# Minibinder mutations at the loops of a DUF1330 protein

A proline in a surface loop marked the binding site on the DUF1330 domain-containing protein from Rhodobacterales. A 94-residue minibinder laid its first helix across this proline and its second against a nearby target helix.

Target sequence: MAYVYVNLVLEDPETMAAYREKAGAALQKHGAKPLVSTPQQTVIEGTRDETGIGVILQFPDVEAAKAWIEDPELQETHALRRAAGQSAITLLA

Starting binder: HYEGLSEEELEELIQKEFWFLEHLLQNLEMRGKGIPAMLMYVRVGMNEIVKDFPDEKAEEIIDELLEFLKEKFPEHAEEFRAFIEEYQRKRRQQ

The two are predicted to dock like this:
């Protein structure tokens, strides 16, 4: 199992809605499951960049997570996510 | 879709969506954004409700959303009321 943390500071709710219509199928194509999705993140210790929507994704393995982000058929979908706000994605492997 | 859910299960999902929107609006306030930005988020939420539910049910859910927003953001209650009532009025005239 590999885990991916997404931090999205949302800026454009219409673009986010368009992304959400495609995001589920895109994740499912690579075996991903969203374990957590929350608009509320609290920094318990230390300092970090601005937080927004927090998501924890579970992939079957690191290769599936990389395949998801690199998939040529999903690049427009990923562009929608980046257009919706400030998106940062971290692979925890 | 929400088909096949008990009335209680549907109500729980709706309240969860309201909670999600509430926190998105709180994030806007924390970023120093004003009421026009918050209303854009509310409009997108209402558009999704209209998309997912028949007209009568969507109107009911949007009425519930207004009461929720008035409770959570009492300092903006009049702005939400005016905006949402105008949205509902335009829908009835379609």
């Amino acid at each position: 199992m590999a885990y991916v943390y997404v931090n999205l500071v949302l800026e454009d709710p219409e673009t986010m809605a368009a992304y959400r219509e495609k995001a589920g199928a895109a994740l499912q194509k690579h075996g991903a499951k969203p374990l957590v999705s929350t608009p509320q993140q609290t920094v318990i210790e230390g300092t970090r960049d601005e937080t927004g929507i927090g998501v924890i994704l579970q992939f079957p393995d690191v290769e599936a997570a990389k395949a998801w982000i690199e998939d040529p058929e999903l690049q427009e979908t990923h562009a929608l996510r980046r257009a919706a706000g400030q998106s940062a994605i971290t692979l925890l492997a | 879709h929400y088909e096949g859910l008990s009335e209680e299960e549907l109500e729980e999902l709706i309240q969860k969506e309201f909670w999600f929107l509430e926190h998105l609006l709180q994030n806007l306030e924390m970023r120093g954004k004003g009421i026009p930005a918050m209303l854009m988020y509310v409009r997108v939420g209402m558009n999704e409700i209209v998309k997912d539910f028949p007209d009568e049910k969507a109107e009911e859910i949007i009425d519930e959303l207004l009461e929720f927003l008035k409770e959570k953001f009492p300092e903006h209650a009049e702005e939400f009321r005016a905006f949402i009532e105008e949205y509902q009025r335009k829908r009835r005239q379609q």

All structures and binding effects described here were computed, not measured. Each variant was made from, and compared with, the best design so far, called the reference.

## F20→V

The predicted affinity of the F20→V variant came out far behind the starting reference. Binder F20 had rested against target T38, P39 and I53. With valine, no reliable binding arrangement emerged, suggesting that the short branched side chain could not fill the ring's place.

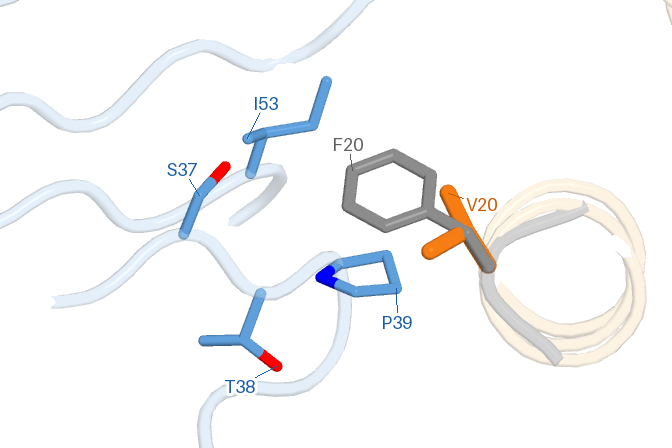
F20→V laid onto the earlier pose near target T38, P39 and I53, with the old side chain gray, the new orange and target residues blue. Here and below, any dashes link polar atoms that lie close in one sampled model; the text goes by what most predictions agree on, which may be fewer bonds.

## N27→M

After N27→M, the binder showed a large loss in predicted affinity. Binder N27 had hydrogen-bonded to the backbone of target P39. Methionine cannot donate such a bond, a plausible cause, although the variant's placement was too uncertain to interpret.

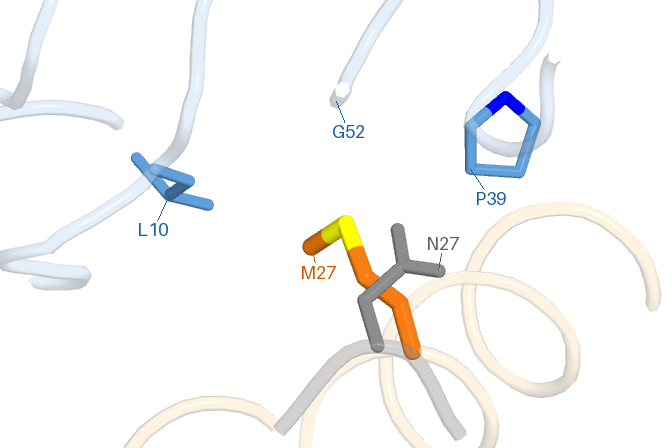
N27→M beside target L10, P39 and G52.

## H23→G

Under H23→G, modelled binding was better, and this variant became the reference. Binder H23 had leaned on target P39 and Q40, which glycine only grazed. Binder Q26 gained a hydrogen bond to target Q40, while binder N27 switched its backbone partner from target P39 to T51. Removing the ring may have let these neighbours settle more favorably.

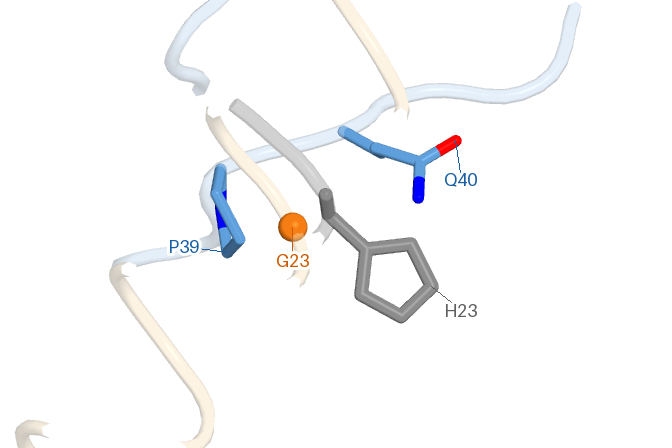
H23→G beside target P39 and Q40.

## W19→V and G23→F

Taken together, W19→V and G23→F were expected to make binding far less tight. Both binder positions had only brushed the target's P39 loop, and the variant could not be placed with confidence. A bulky ring at position 23 may have crowded that loop, but the two effects were not separated.

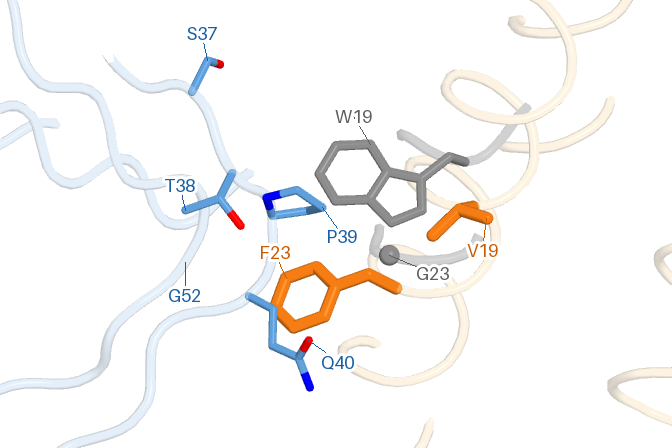
G23→F and W19→V near target T38, P39 and Q40.

## Y41→W and E79→D

According to the model, Y41→W with E79→D likely diminished binding. Tryptophan kept contact with target L10 and P13 and reached D12 and M16, but lost tyrosine's hydrogen bond to the L10 backbone. Broader packing and a new salt bridge from binder R31 to target E11 apparently did not compensate. Binder position 79 made no lasting target contact in either form.

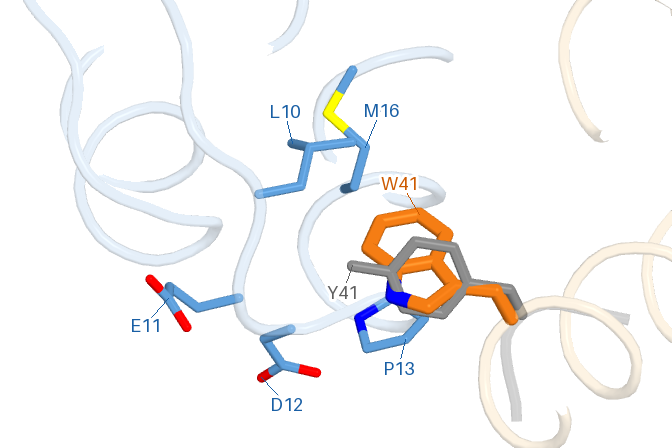
Y41→W among target L10, D12, P13 and M16.

## W19→E and M30→K

Following W19→E and M30→K, the binder was predicted to bind more strongly, and both mutations were carried forward. Binder M30 had skimmed target Q40, whereas lysine lay against target T51 and formed a salt bridge with E50, which binder R31 relinquished. Binder N27 regained its bond to the target P39 backbone and, like R31, now rested on T51. Binder position 19 remained peripheral. Lysine's fit to the acidic loop offered an explanation, though neither mutation was tested alone.

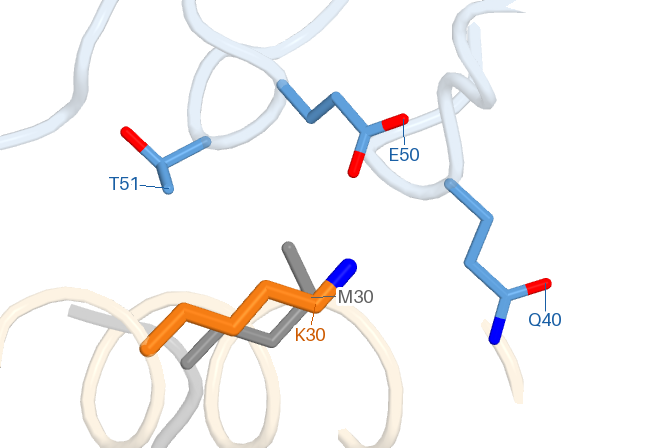
M30→K beside target Q40, E50 and T51.

## M40→R

The computed affinity of the M40→R variant came out ahead, making it the new reference. Arginine preserved methionine's contact with target P13 and added salt bridges to the flanking D12 and E14. A long aliphatic stem with a positive tip seemed suited to a proline between two acids, outweighing the lost hydrogen bond from binder Q26 to target Q40.

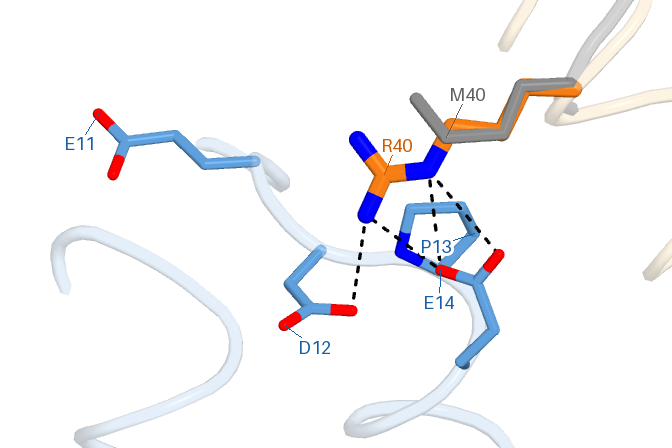
M40→R beside target D12, P13 and E14.

## R31→M and R40→G

After R31→M and R40→G, predicted affinity fell far below the reference. Binder M31 still met target T51 but lacked arginine's contact with V9 and hydrogen bond to the L10 backbone. Binder G40 gave up the bridges to target D12 and E14, and binder Y41 also lost its bond to L10. The large drop probably reflected these combined losses.

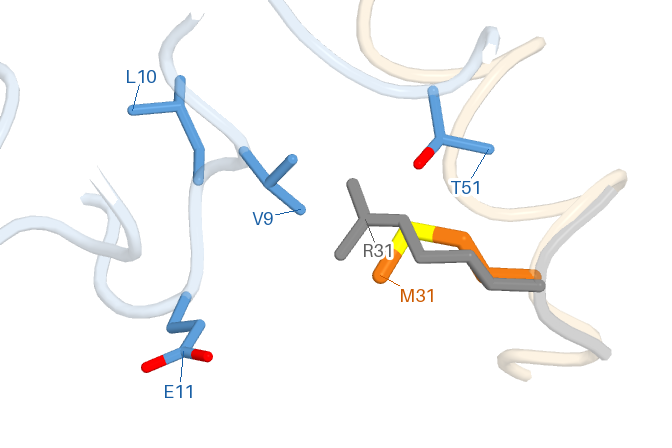
R31→M near target V9, L10 and T51.

## K30→E and E48→R

Under K30→E and E48→R, computed binding was worse. Binder position 30 exchanged contact with target T51 for a hydrogen bond to Q40, and binder N27 and R31 also lost their packing against T51. Binder E48 had touched target A17 near the like-charged E21; arginine instead approached target R20, again a like charge. Either looser packing or repulsion could have contributed.

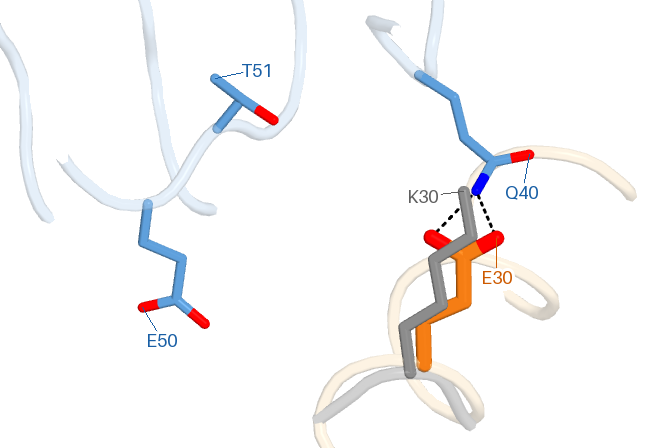
K30→E beside target Q40, E50 and T51.

## E48→M

Taken alone, E48→M gave a variant expected to bind about as tightly as the reference, which was retained. Methionine removed the negative charge near target E21 but only grazed A17 and R20, while binder Q26 regained its bond to target Q40. Small gains and losses may have cancelled.

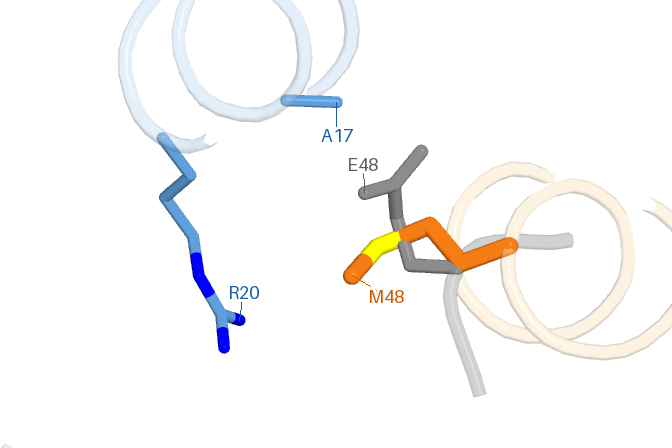
E48→M near target A17 and R20.

## K30→R

In the model, K30→R likely diminished binding. Arginine kept the charge but left target T51, making only glancing contact with Q40, and binder N27 stopped packing against T51 too. Charge alone thus seemed insufficient; lysine's slimmer end may have fitted this loop better.

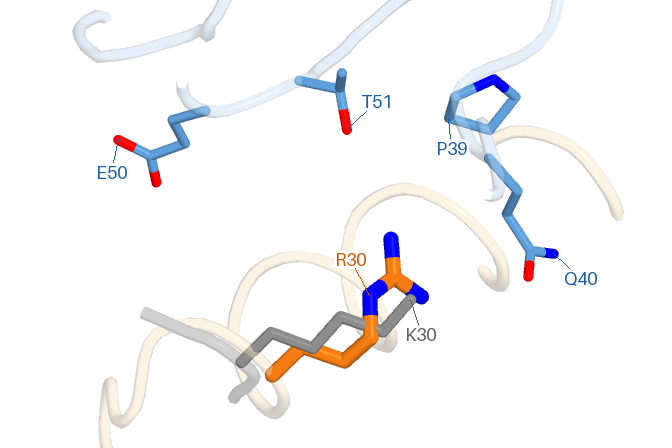
K30→R near target Q40, E50 and T51.

## L24→N and K30→Q

Following L24→N and K30→Q, the binder was predicted to bind more weakly. Binder L24 had nestled among target L10, P39 and I53, a nonpolar patch that the polar asparagine scarcely reached. Binder Q30 found no steady partner, and binder N27 lost its hold on target T51. New links from binder Q26 to target Q40 and binder R31 to target E50 apparently fell short of repairing this.

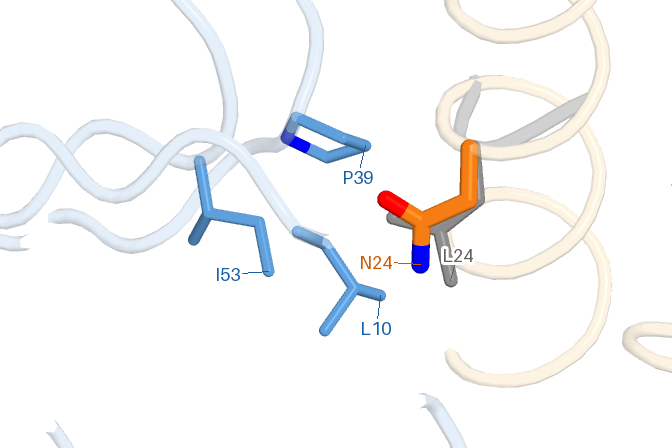
L24→N beside target L10, P39 and I53.

## F20→M and L24→P

The modelled affinity of the variant with F20→M and L24→P came out far behind. Binder F20 and L24 had jointly covered target P39 and I53, and no dependable complex was obtained without them. Methionine lacks a flat aromatic face and proline tends to disrupt helices, so either could have been responsible.

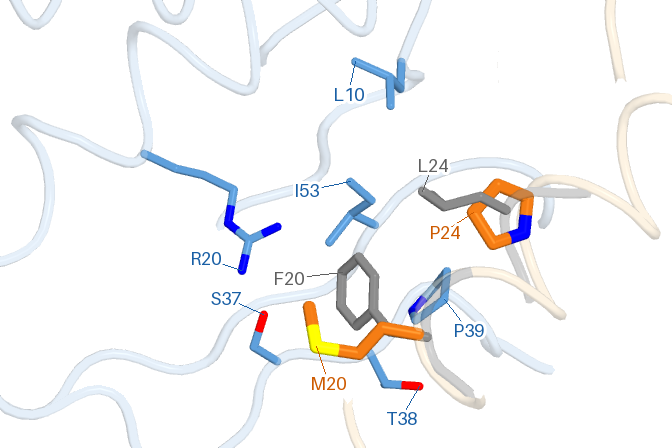
F20→M and L24→P laid onto the earlier pose near target L10, T38, P39 and I53.

## G23→V and Q26→K

After G23→V and Q26→K, the binder showed a loss in computed affinity. Valine pressed against target P39 and Q40, much as histidine had, while lysine lost glutamine's light touch on Q40. Binder E48 also parted from target A17. The result fitted a preference for minimal bulk at binder position 23, without isolating it.

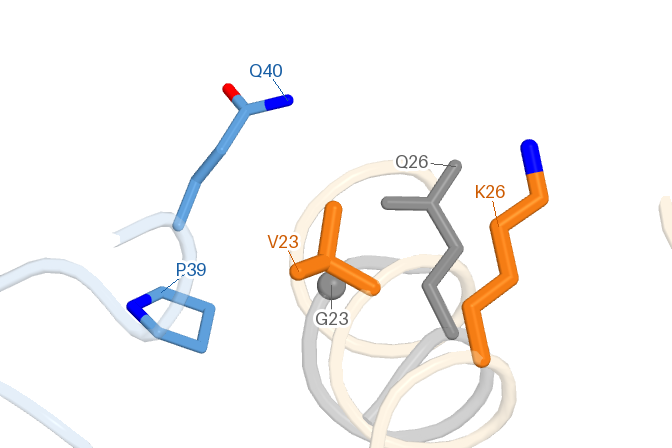
G23→V and Q26→K beside target P39 and Q40.

## L24→Y and Y41→H

Under L24→Y and Y41→H, predicted binding was worse. Binder Y24 kept leucine's partners, but binder F20 traded target I53 for S37, perhaps displaced by its larger neighbour. Binder H41 retained target P13 while losing both the packing and the backbone hydrogen bond at L10, plausibly through shorter reach.

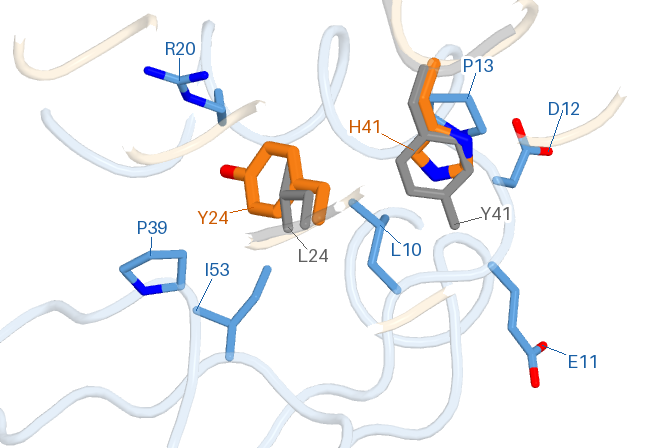
L24→Y and Y41→H near target L10, P13, P39 and I53.

## E79→D

Taken alone, E79→D was expected to leave binding about as tight as before, and the reference stood. Neither acid, on the binder's fourth helix, engaged the target steadily. This pointed to Y41→W as the likelier cause of the loss when the two were paired.

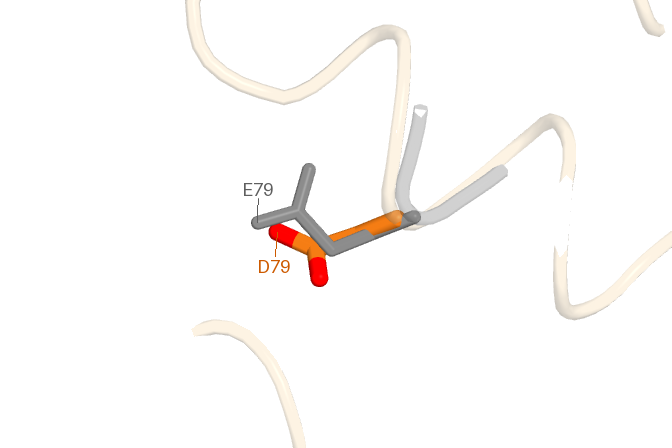
E79→D, with no target residue close enough to be drawn.

## The design and its interface

The best design overall carried W19→E, H23→G, M30→K and M40→R. It was predicted to bind far better than the start, with a confidently modelled interface.

Final binder: HYEGLSEEELEELIQKEFEFLEGLLQNLEKRGKGIPAMLRYVRVGMNEIVKDFPDEKAEEIIDELLEFLKEKFPEHAEEFRAFIEEYQRKRRQQ

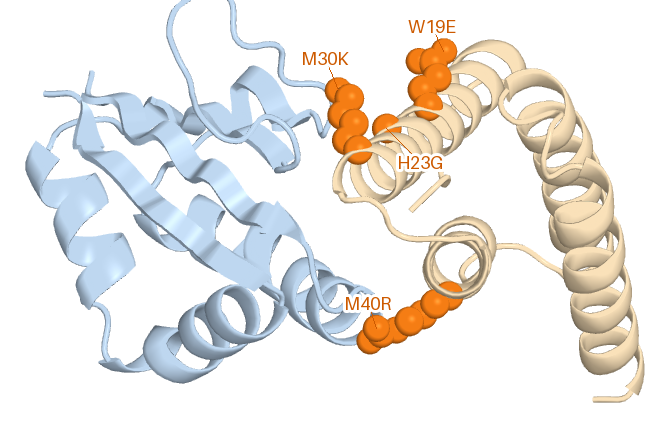
The final complex, with the target pale blue, the binder pale orange and side chains differing from the start as orange spheres.

The predictions favored a nonpolar centre, with binder F20 and L24 covering target P39 and I53, and glycine at binder position 23 leaving room for the loop. Around it they favored hydrogen-bond donors that reached the target backbone: binder N27 to P39 and T51, and binder R31 and Y41 to L10. Positive side chains suited the acidic edges, with binder K30 against target T51 near E50, and binder R40 bridging target D12 and E14.

Binder position 48 tolerated methionine, and position 79 aspartate. The predictions disfavored variants that shrank binder F20, replaced L24, added bulk at 23, exchanged K30 even for arginine, or gave up backbone hydrogen bonds, although several of these lessons rested on paired mutations.